# Fitting a nanobody to Stage III sporulation protein D

How does a binder cover a surface where greasy side chains sit among amides and charges? Burying hydrocarbon is generally rewarding, but a polar group that gives up its water needs a new partner. A mostly helical site on Stage III sporulation protein D, from Bacillota, poses this problem to a nanobody. All structures and outcomes here are model predictions, not experimental results.

Target sequence: MKEQPNKRAVMLGQYIIEHKATVRAAAGKFGISKSTVHKDVSERLKMIAPQLYEQVKEILEINKQERHIRGGLATKRKYQILRNK

Starting nanobody: EVQLVESGGRLVRTGGSLRLSCAASGDTDGILFVGWFRQAPGKEREVVAEITVEGNVTWHADFVKGRFTISRDNAKNTVYLQMNSLKPEDTAVYYCAALALTPSGGLEYHWGQGTQVTVSS

Folding the sequences together gives this model.
Amino acid sequence: MKEQPNKRAVMLGQYIIEHKATVRAAAGKFGISKSTVHKDVSERLKMIAPQLYEQVKEILEINKQERHIRGGLATKRKYQILRNK
Amino acid sequence: EVQLVESGGRLVRTGGSLRLSCAASGDTDGILFVGWFRQAPGKEREVVAEITVEGNVTWHADFVKGRFTISRDNAKNTVYLQMNSLKPEDTAVYYCAALALTPSGGLEYHWGQGTQVTVSS
């Protein structure tokens, strides 16, 4: 059975939050393209579950910043703060 | 159709604790998440906490500051709101609501009847 897109968006959002996952990792886990993940967790999830979306958005922004920052110390500190909340 | 039945609302003293229950029945397979909302007299309904059905990801509003905890009993299709350190400001009708898929793939909120929580000084 094909996964319903609204259900998939919630499941993707949940996965990203639980695992601090990147879009690429979520795409691999769910067997779908990165663009589908992005659409699901940005456009679809925002309409469905705004509070879940805001949590996902924060995680993805930190992951994006990590890709641009080679120094692990600053990135590690940001992740430690999020984990402690 | 999805039916939600709240229970557990009552009068409690300031500082007390209370657990609300929301039992889901009917076509529950399409439920994506469940939330607790509240509405005090003369105020707009506001979201208190939410939980996903599949994986126990939760969200809580800042105004409950770790005093309230949403949880789910997977076996009973029941969602709870544990309310600790209650204040008179928590007095409201508390509603549970489920966001569920329709057969056409759209989305619909289903609301319970509400349960009154009154916190006395």

Numbering runs sequentially along each chain, without an antibody scheme. Every mutation is in the binder, and each round builds on, and is compared with, the best design so far.

## Round 1: p.Leu32His

Can histidine replace leucine in CDR1?

Prediction: The calculation strongly disfavors it. Leu32 rests against target Asn6, Lys7 and Val10, whereas the variant has no reliable pose. A polar ring probably suits that valine and the lysine's hydrocarbon stem poorly.

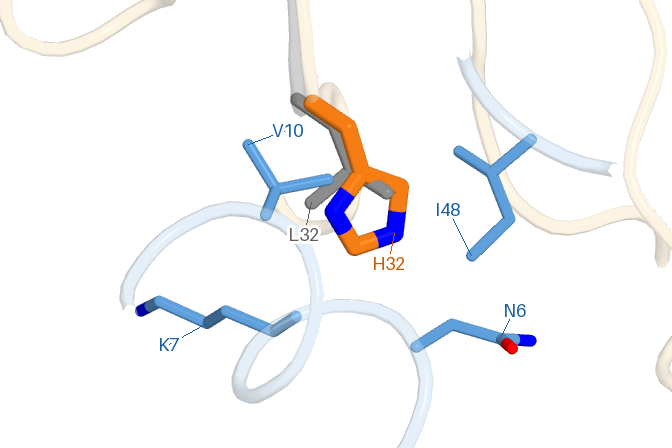
Overlay of p.Leu32His on the earlier pose, with the old side chain gray, the new one orange and target Asn6, Lys7, Val10 and Ile48 blue. Only one of the repeated predictions is pictured each time, with dashes for its possible hydrogen bonds; the text follows the consensus of the predictions, so the two can differ.

## Round 2: p.Leu107Arg

What happens when a CDR3 leucine becomes arginine?

Prediction: Binding is predicted to weaken. Leu107 lies against target Asn6 and Ile48, and the arginine variant cannot be placed confidently. Bringing a charge beside isoleucine may carry an unrepaid cost in lost hydration.

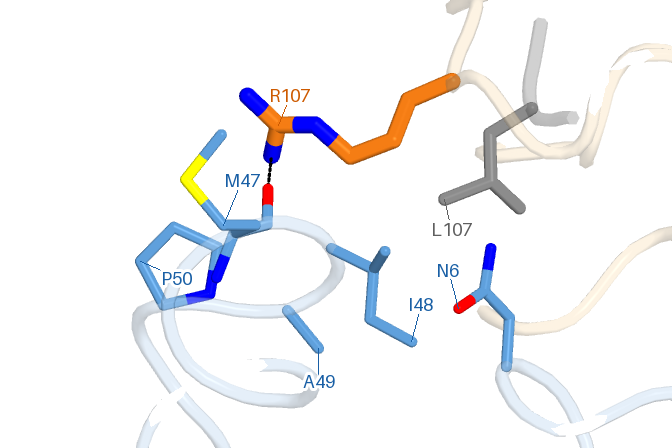
The site of p.Leu107Arg, with target Asn6, Met47 and Ile48.

## Round 3: p.Thr58Ser

Does removing a methyl group from this CDR2 threonine matter?

Prediction: Serine is inferior by the score. Thr58 only grazes target Gln55, and the variant's placement is uncertain, so contacts do not explain the loss.

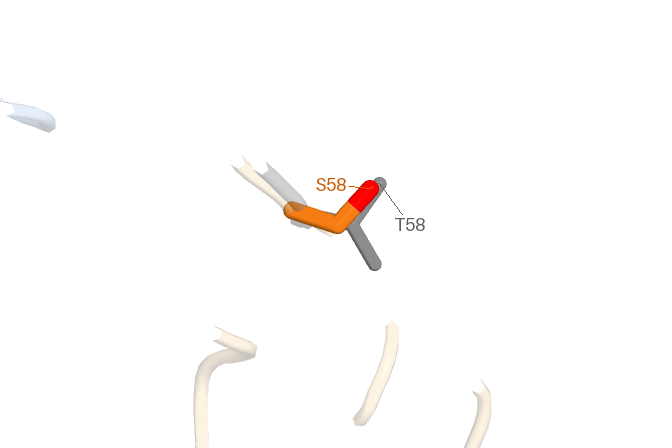
Close-up of p.Thr58Ser, with no target residue near enough to draw.

## Round 4: p.Gly105Thr

How does CDR3 respond when glycine becomes threonine?

Prediction: This mutation is predicted to weaken binding greatly. The Gly105 backbone hydrogen-bonds to target Asn6, while threonine yields no dependable complex. A branched side chain may hinder the backbone shape that presents this bond.

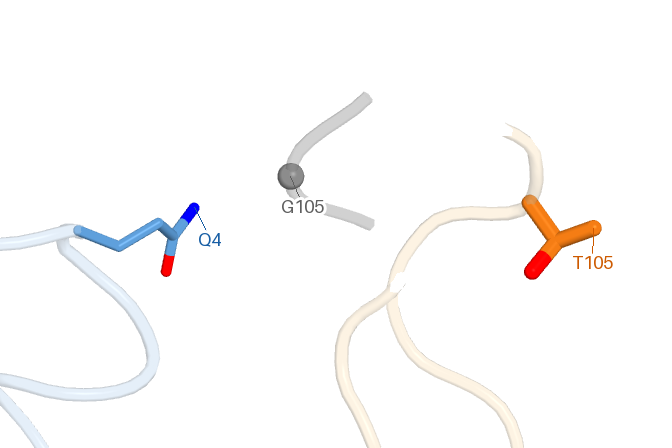
Overlay of p.Gly105Thr on the earlier pose, beside target Gln4.

## Round 5: p.Trp59Tyr

Are tryptophan and tyrosine interchangeable in CDR2?

Prediction: Tyrosine is disfavored by the calculation. Trp59 leans on target Gln51, but the variant's docking is unresolved. The broader indole plausibly covers that glutamine better.

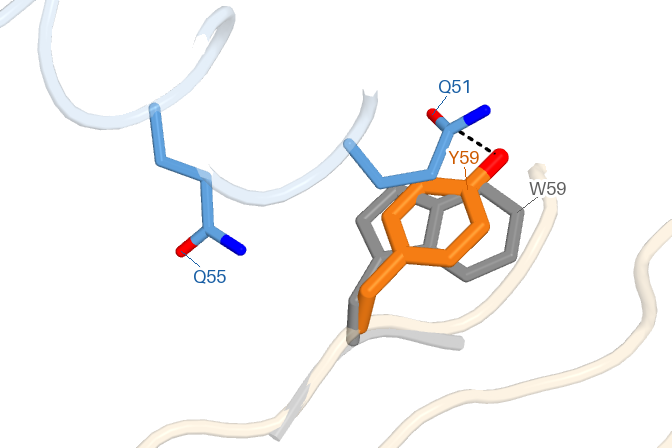
View of p.Trp59Tyr with target Gln51 and Gln55.

## Round 6: p.Gly55Asn

What does an amide side chain do at this CDR2 glycine?

Prediction: The result is far inferior by the score. Gly55 has no persistent target contact at this stage, and the variant lacks a trustworthy pose. Contacts offer no explanation, though the turn may need glycine's flexibility.

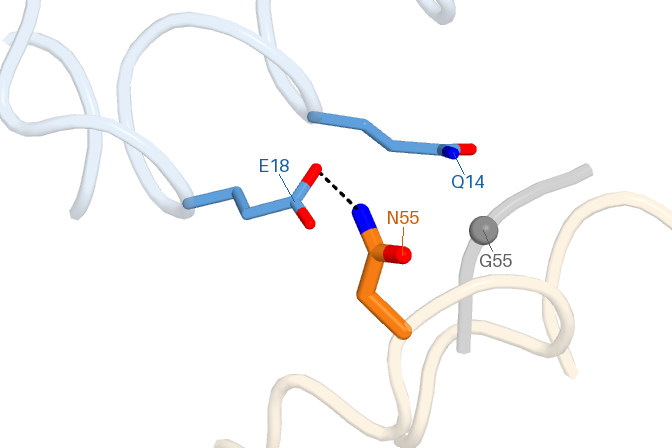
The site of p.Gly55Asn, with target Gln14 and Glu18.

## Round 7: p.Thr58Glu

How does a negative charge fare at CDR2 position 58?

Prediction: Glutamate is heavily disfavored by the calculation. Threonine's glancing contact with target Gln55 gives way to an uncertain complex. Since serine also loses, threonine's branched shape may help organize the binder locally.

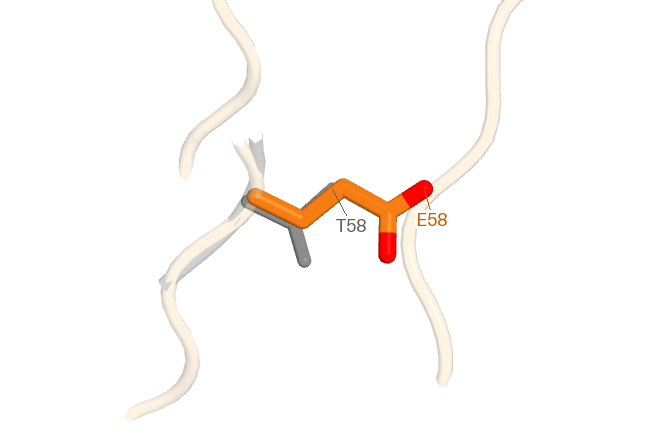
Overlay of p.Thr58Glu on the earlier pose, with no target residue in drawing range.

## Round 8: p.Thr52Val + p.Asn56Gly

What follows when CDR2 trades a hydroxyl for a methyl and sheds an amide side chain?

Prediction: Together, the mutations are predicted to strengthen binding greatly, and both are carried forward. Val52 gives up threonine's hydrogen bond to target Gln14, still rests against it, and adds contact with target Leu52. Where Asn56 only brushed Gln14, Gly56 hydrogen-bonds to it through the backbone, as binder Val57 now does too.

The loop seems to exchange side-chain bonding for backbone bonding while gaining nonpolar contact. Neither mutation can take the credit alone.

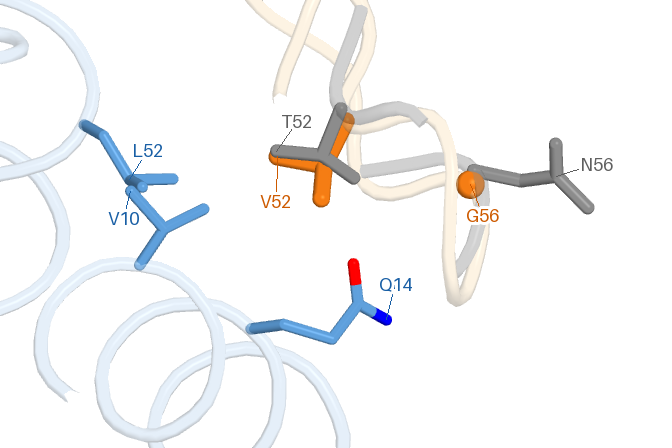
View of p.Thr52Val + p.Asn56Gly with target Val10, Gln14 and Leu52.

## Round 9: p.Val57Tyr

Does an aromatic ring suit CDR2 position 57?

Prediction: Tyrosine is far inferior by the score. Val57 nestles against target Gln14 and Ile17 while its backbone bonds to Gln14. No convincing pose emerges with tyrosine, whose bulk may disturb that close fit.

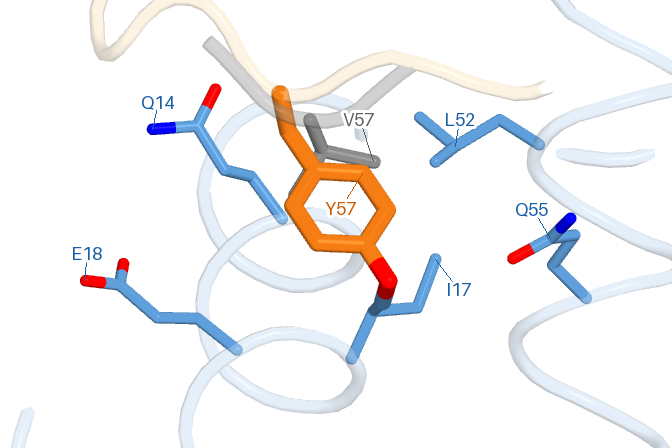
The site of p.Val57Tyr, with target Gln14, Ile17 and Leu52.

## Round 10: p.Leu32Ile

Can CDR1 tell leucine from its isomer?

Prediction: The calculation disfavors isoleucine. Both residues touch target Lys7 and Val10, so the contacts do not separate them. Taken with histidine, this suggests that leucine's shape matters as well as its greasiness.

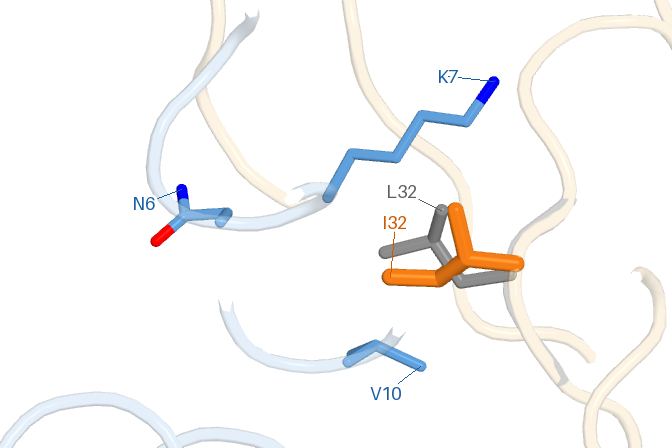
Close-up of p.Leu32Ile with target Asn6, Lys7 and Val10.

## Round 11: p.Gly56Leu

What if CDR2 position 56 carries a nonpolar side chain?

Prediction: Binding is predicted to weaken sharply. Glycine's backbone bond to target Gln14 disappears, and leucine merely skims Gln14 and Glu18. Binder Val57 gains contact with target Glu18 but loses its own bond to Gln14, and binder Leu32 leaves target Val10. A side chain here probably keeps the loop from settling closely.

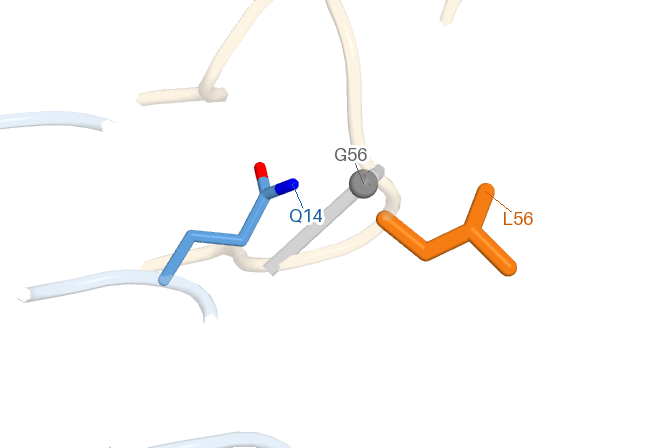
View of p.Gly56Leu beside target Gln14.

## Round 12: p.Val57Trp

How does tryptophan compare with valine in CDR2?

Prediction: It is strongly disfavored by the calculation. Trp57 keeps valine's contacts, reaches target Gln51, Leu52 and Gln55, and hydrogen-bonds to Gln55. Binder Glu54 also gains a backbone bond to target Gln14.

However, binder Gly55 loses its bond to that glutamine, and binder Leu32 and Val52 part from target Val10 and Leu52, respectively. As with tyrosine, bulk appears to cost more in overall fit than it earns locally.

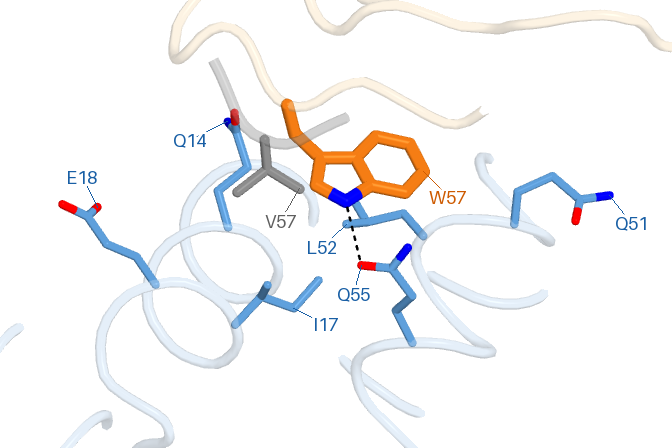
The site of p.Val57Trp, with target Gln14, Ile17, Gln51, Leu52 and Gln55.

## Round 13: p.Glu54Trp + p.Gly106Tyr

What comes of adding aromatic rings to both CDR2 and CDR3?

Prediction: By the score, the pair is far inferior. Glu54 lies along target Met11 and Gly106 scarcely meets target Asn6, but the variant cannot be reliably positioned. Crowding, lost charge or lost flexibility could be responsible, and the two mutations cannot be judged separately.

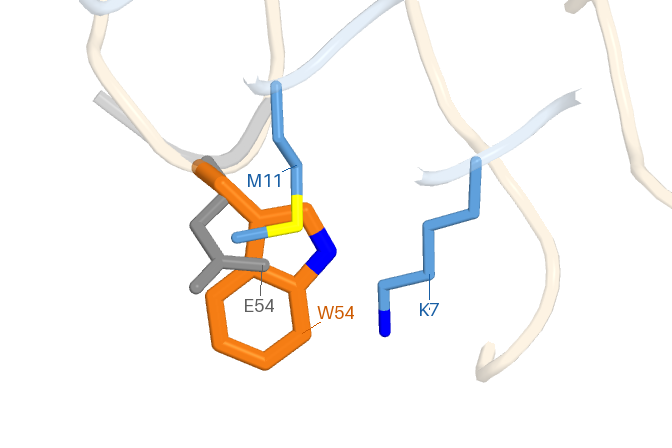
Overlay of p.Glu54Trp on the earlier pose, with target Lys7 and Met11.

## Round 14: p.Thr58His + p.Leu101Asn

How do histidine in CDR2 and asparagine in CDR3 fare together?

Prediction: Much weaker binding is predicted. His58 retains the backbone bond that Thr58 by now makes to target Gln55. Leu101 presses against target Gln4 and Lys7, whereas Asn101 only brushes Gln4 and Asn6. Lost packing is a plausible cause, but histidine may contribute, since other replacements for Thr58 also lose.

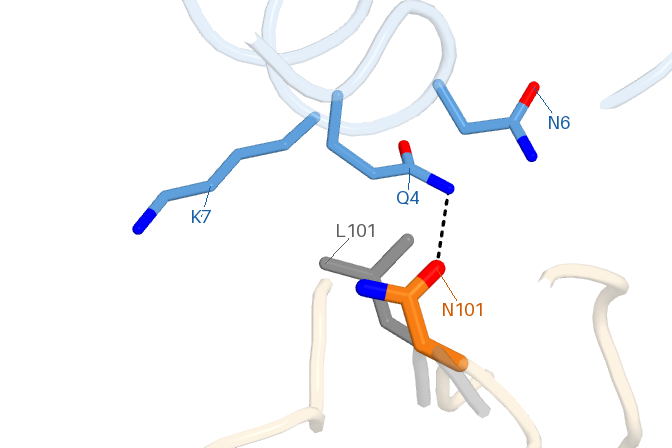
Close-up of p.Leu101Asn with target Gln4, Asn6 and Lys7.

## Round 15: p.Val52Ala

What does trimming this CDR2 valine to alanine do?

Prediction: The calculation disfavors it by a wide margin. Val52 spans target Gln14 and Leu52, while alanine leaves the pose in doubt. A lone methyl is probably too short to fill that space.

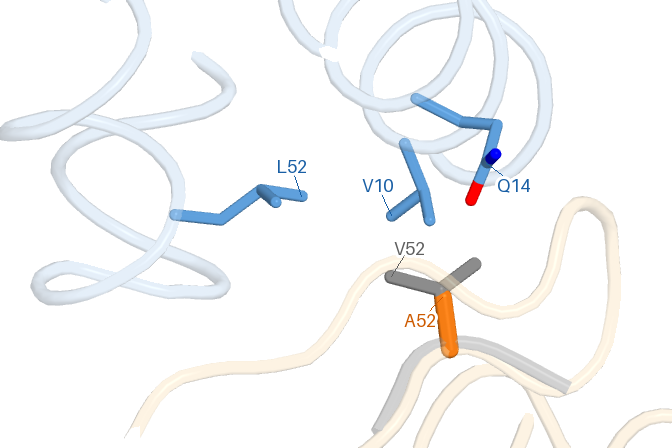
Overlay of p.Val52Ala on the earlier pose, with target Val10, Gln14 and Leu52.

## Round 16: p.Leu107Val

What does shortening this CDR3 leucine to valine do?

Prediction: Valine is favored by the calculation and joins the best design so far. It preserves leucine's contacts with target Asn6 and Ile48, and binder Leu99 regains a contact with Ile48 seen in the starting design. Unlike arginine, valine keeps the patch nonpolar, and its compactness may let the neighboring leucine approach.

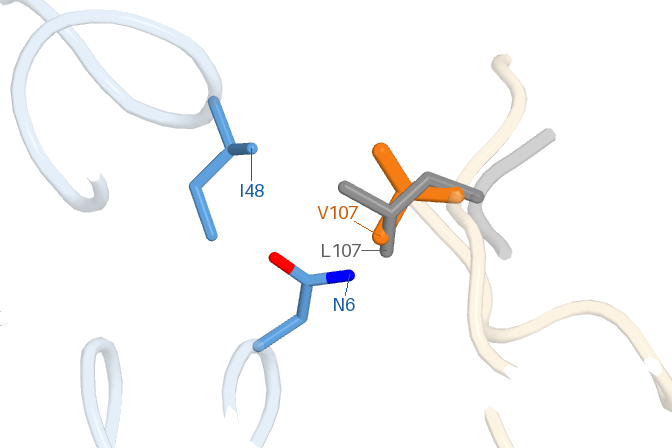
View of p.Leu107Val with target Asn6 and Ile48.

## Round 17: p.Phe33Ile

Can isoleucine replace an aromatic ring in CDR1?

Prediction: Isoleucine is superior by the score and is kept. Phe33 touches target Ala49, whereas Ile33 meets target Val10, and binder Leu101 loses contact with target Gln4. The branched side chain may fit the helix well enough to outweigh those losses.

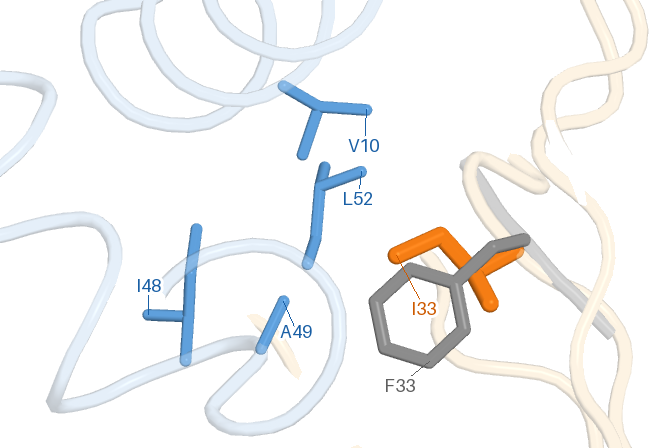
The site of p.Phe33Ile, with target Val10, Ile48, Ala49 and Leu52.

## What does this target want from a binder?

The best design overall carries p.Phe33Ile + p.Thr52Val + p.Asn56Gly + p.Leu107Val. It is far superior to the start by the score, and its interface is predicted with confidence.

Final nanobody: EVQLVESGGRLVRTGGSLRLSCAASGDTDGILIVGWFRQAPGKEREVVAEIVVEGGVTWHADFVKGRFTISRDNAKNTVYLQMNSLKPEDTAVYYCAALALTPSGGVEYHWGQGTQVTVSS

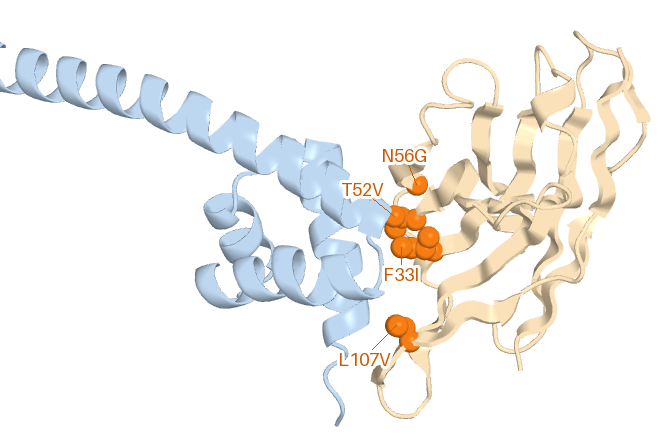
The final complex, with the target pale blue, the binder pale orange and side chains that differ from the start as orange spheres.

The predictions favor meeting the target's amides with backbone. Binder Gly55, Gly56 and Val57 hydrogen-bond this way to target Gln14, binder Thr58 to target Gln55, and binder Gly105 to target Asn6.

Around those bonds, they favor medium-sized nonpolar side chains: Leu32 and Ile33 at target Val10, Val52 at target Leu52, Val57 at target Ile17, Leu101 along target Lys7, and Val107 at target Ile48. A broad ring is preferred at Trp59, over target Gln51 and Gln55. In the final model, binder Glu50 also touches Gln51, and binder Glu54 forms a salt bridge with target Lys7 while lying against Met11, though neither glutamate is tested alone.

The predictions argue against side chains at binder glycines 55, 56 and 105, aromatic bulk at 57, histidine or isoleucine at 32, arginine at 107, shrinking 52 to alanine, and replacing Thr58. They favor a close fit across the whole site over extra contacts from one large residue.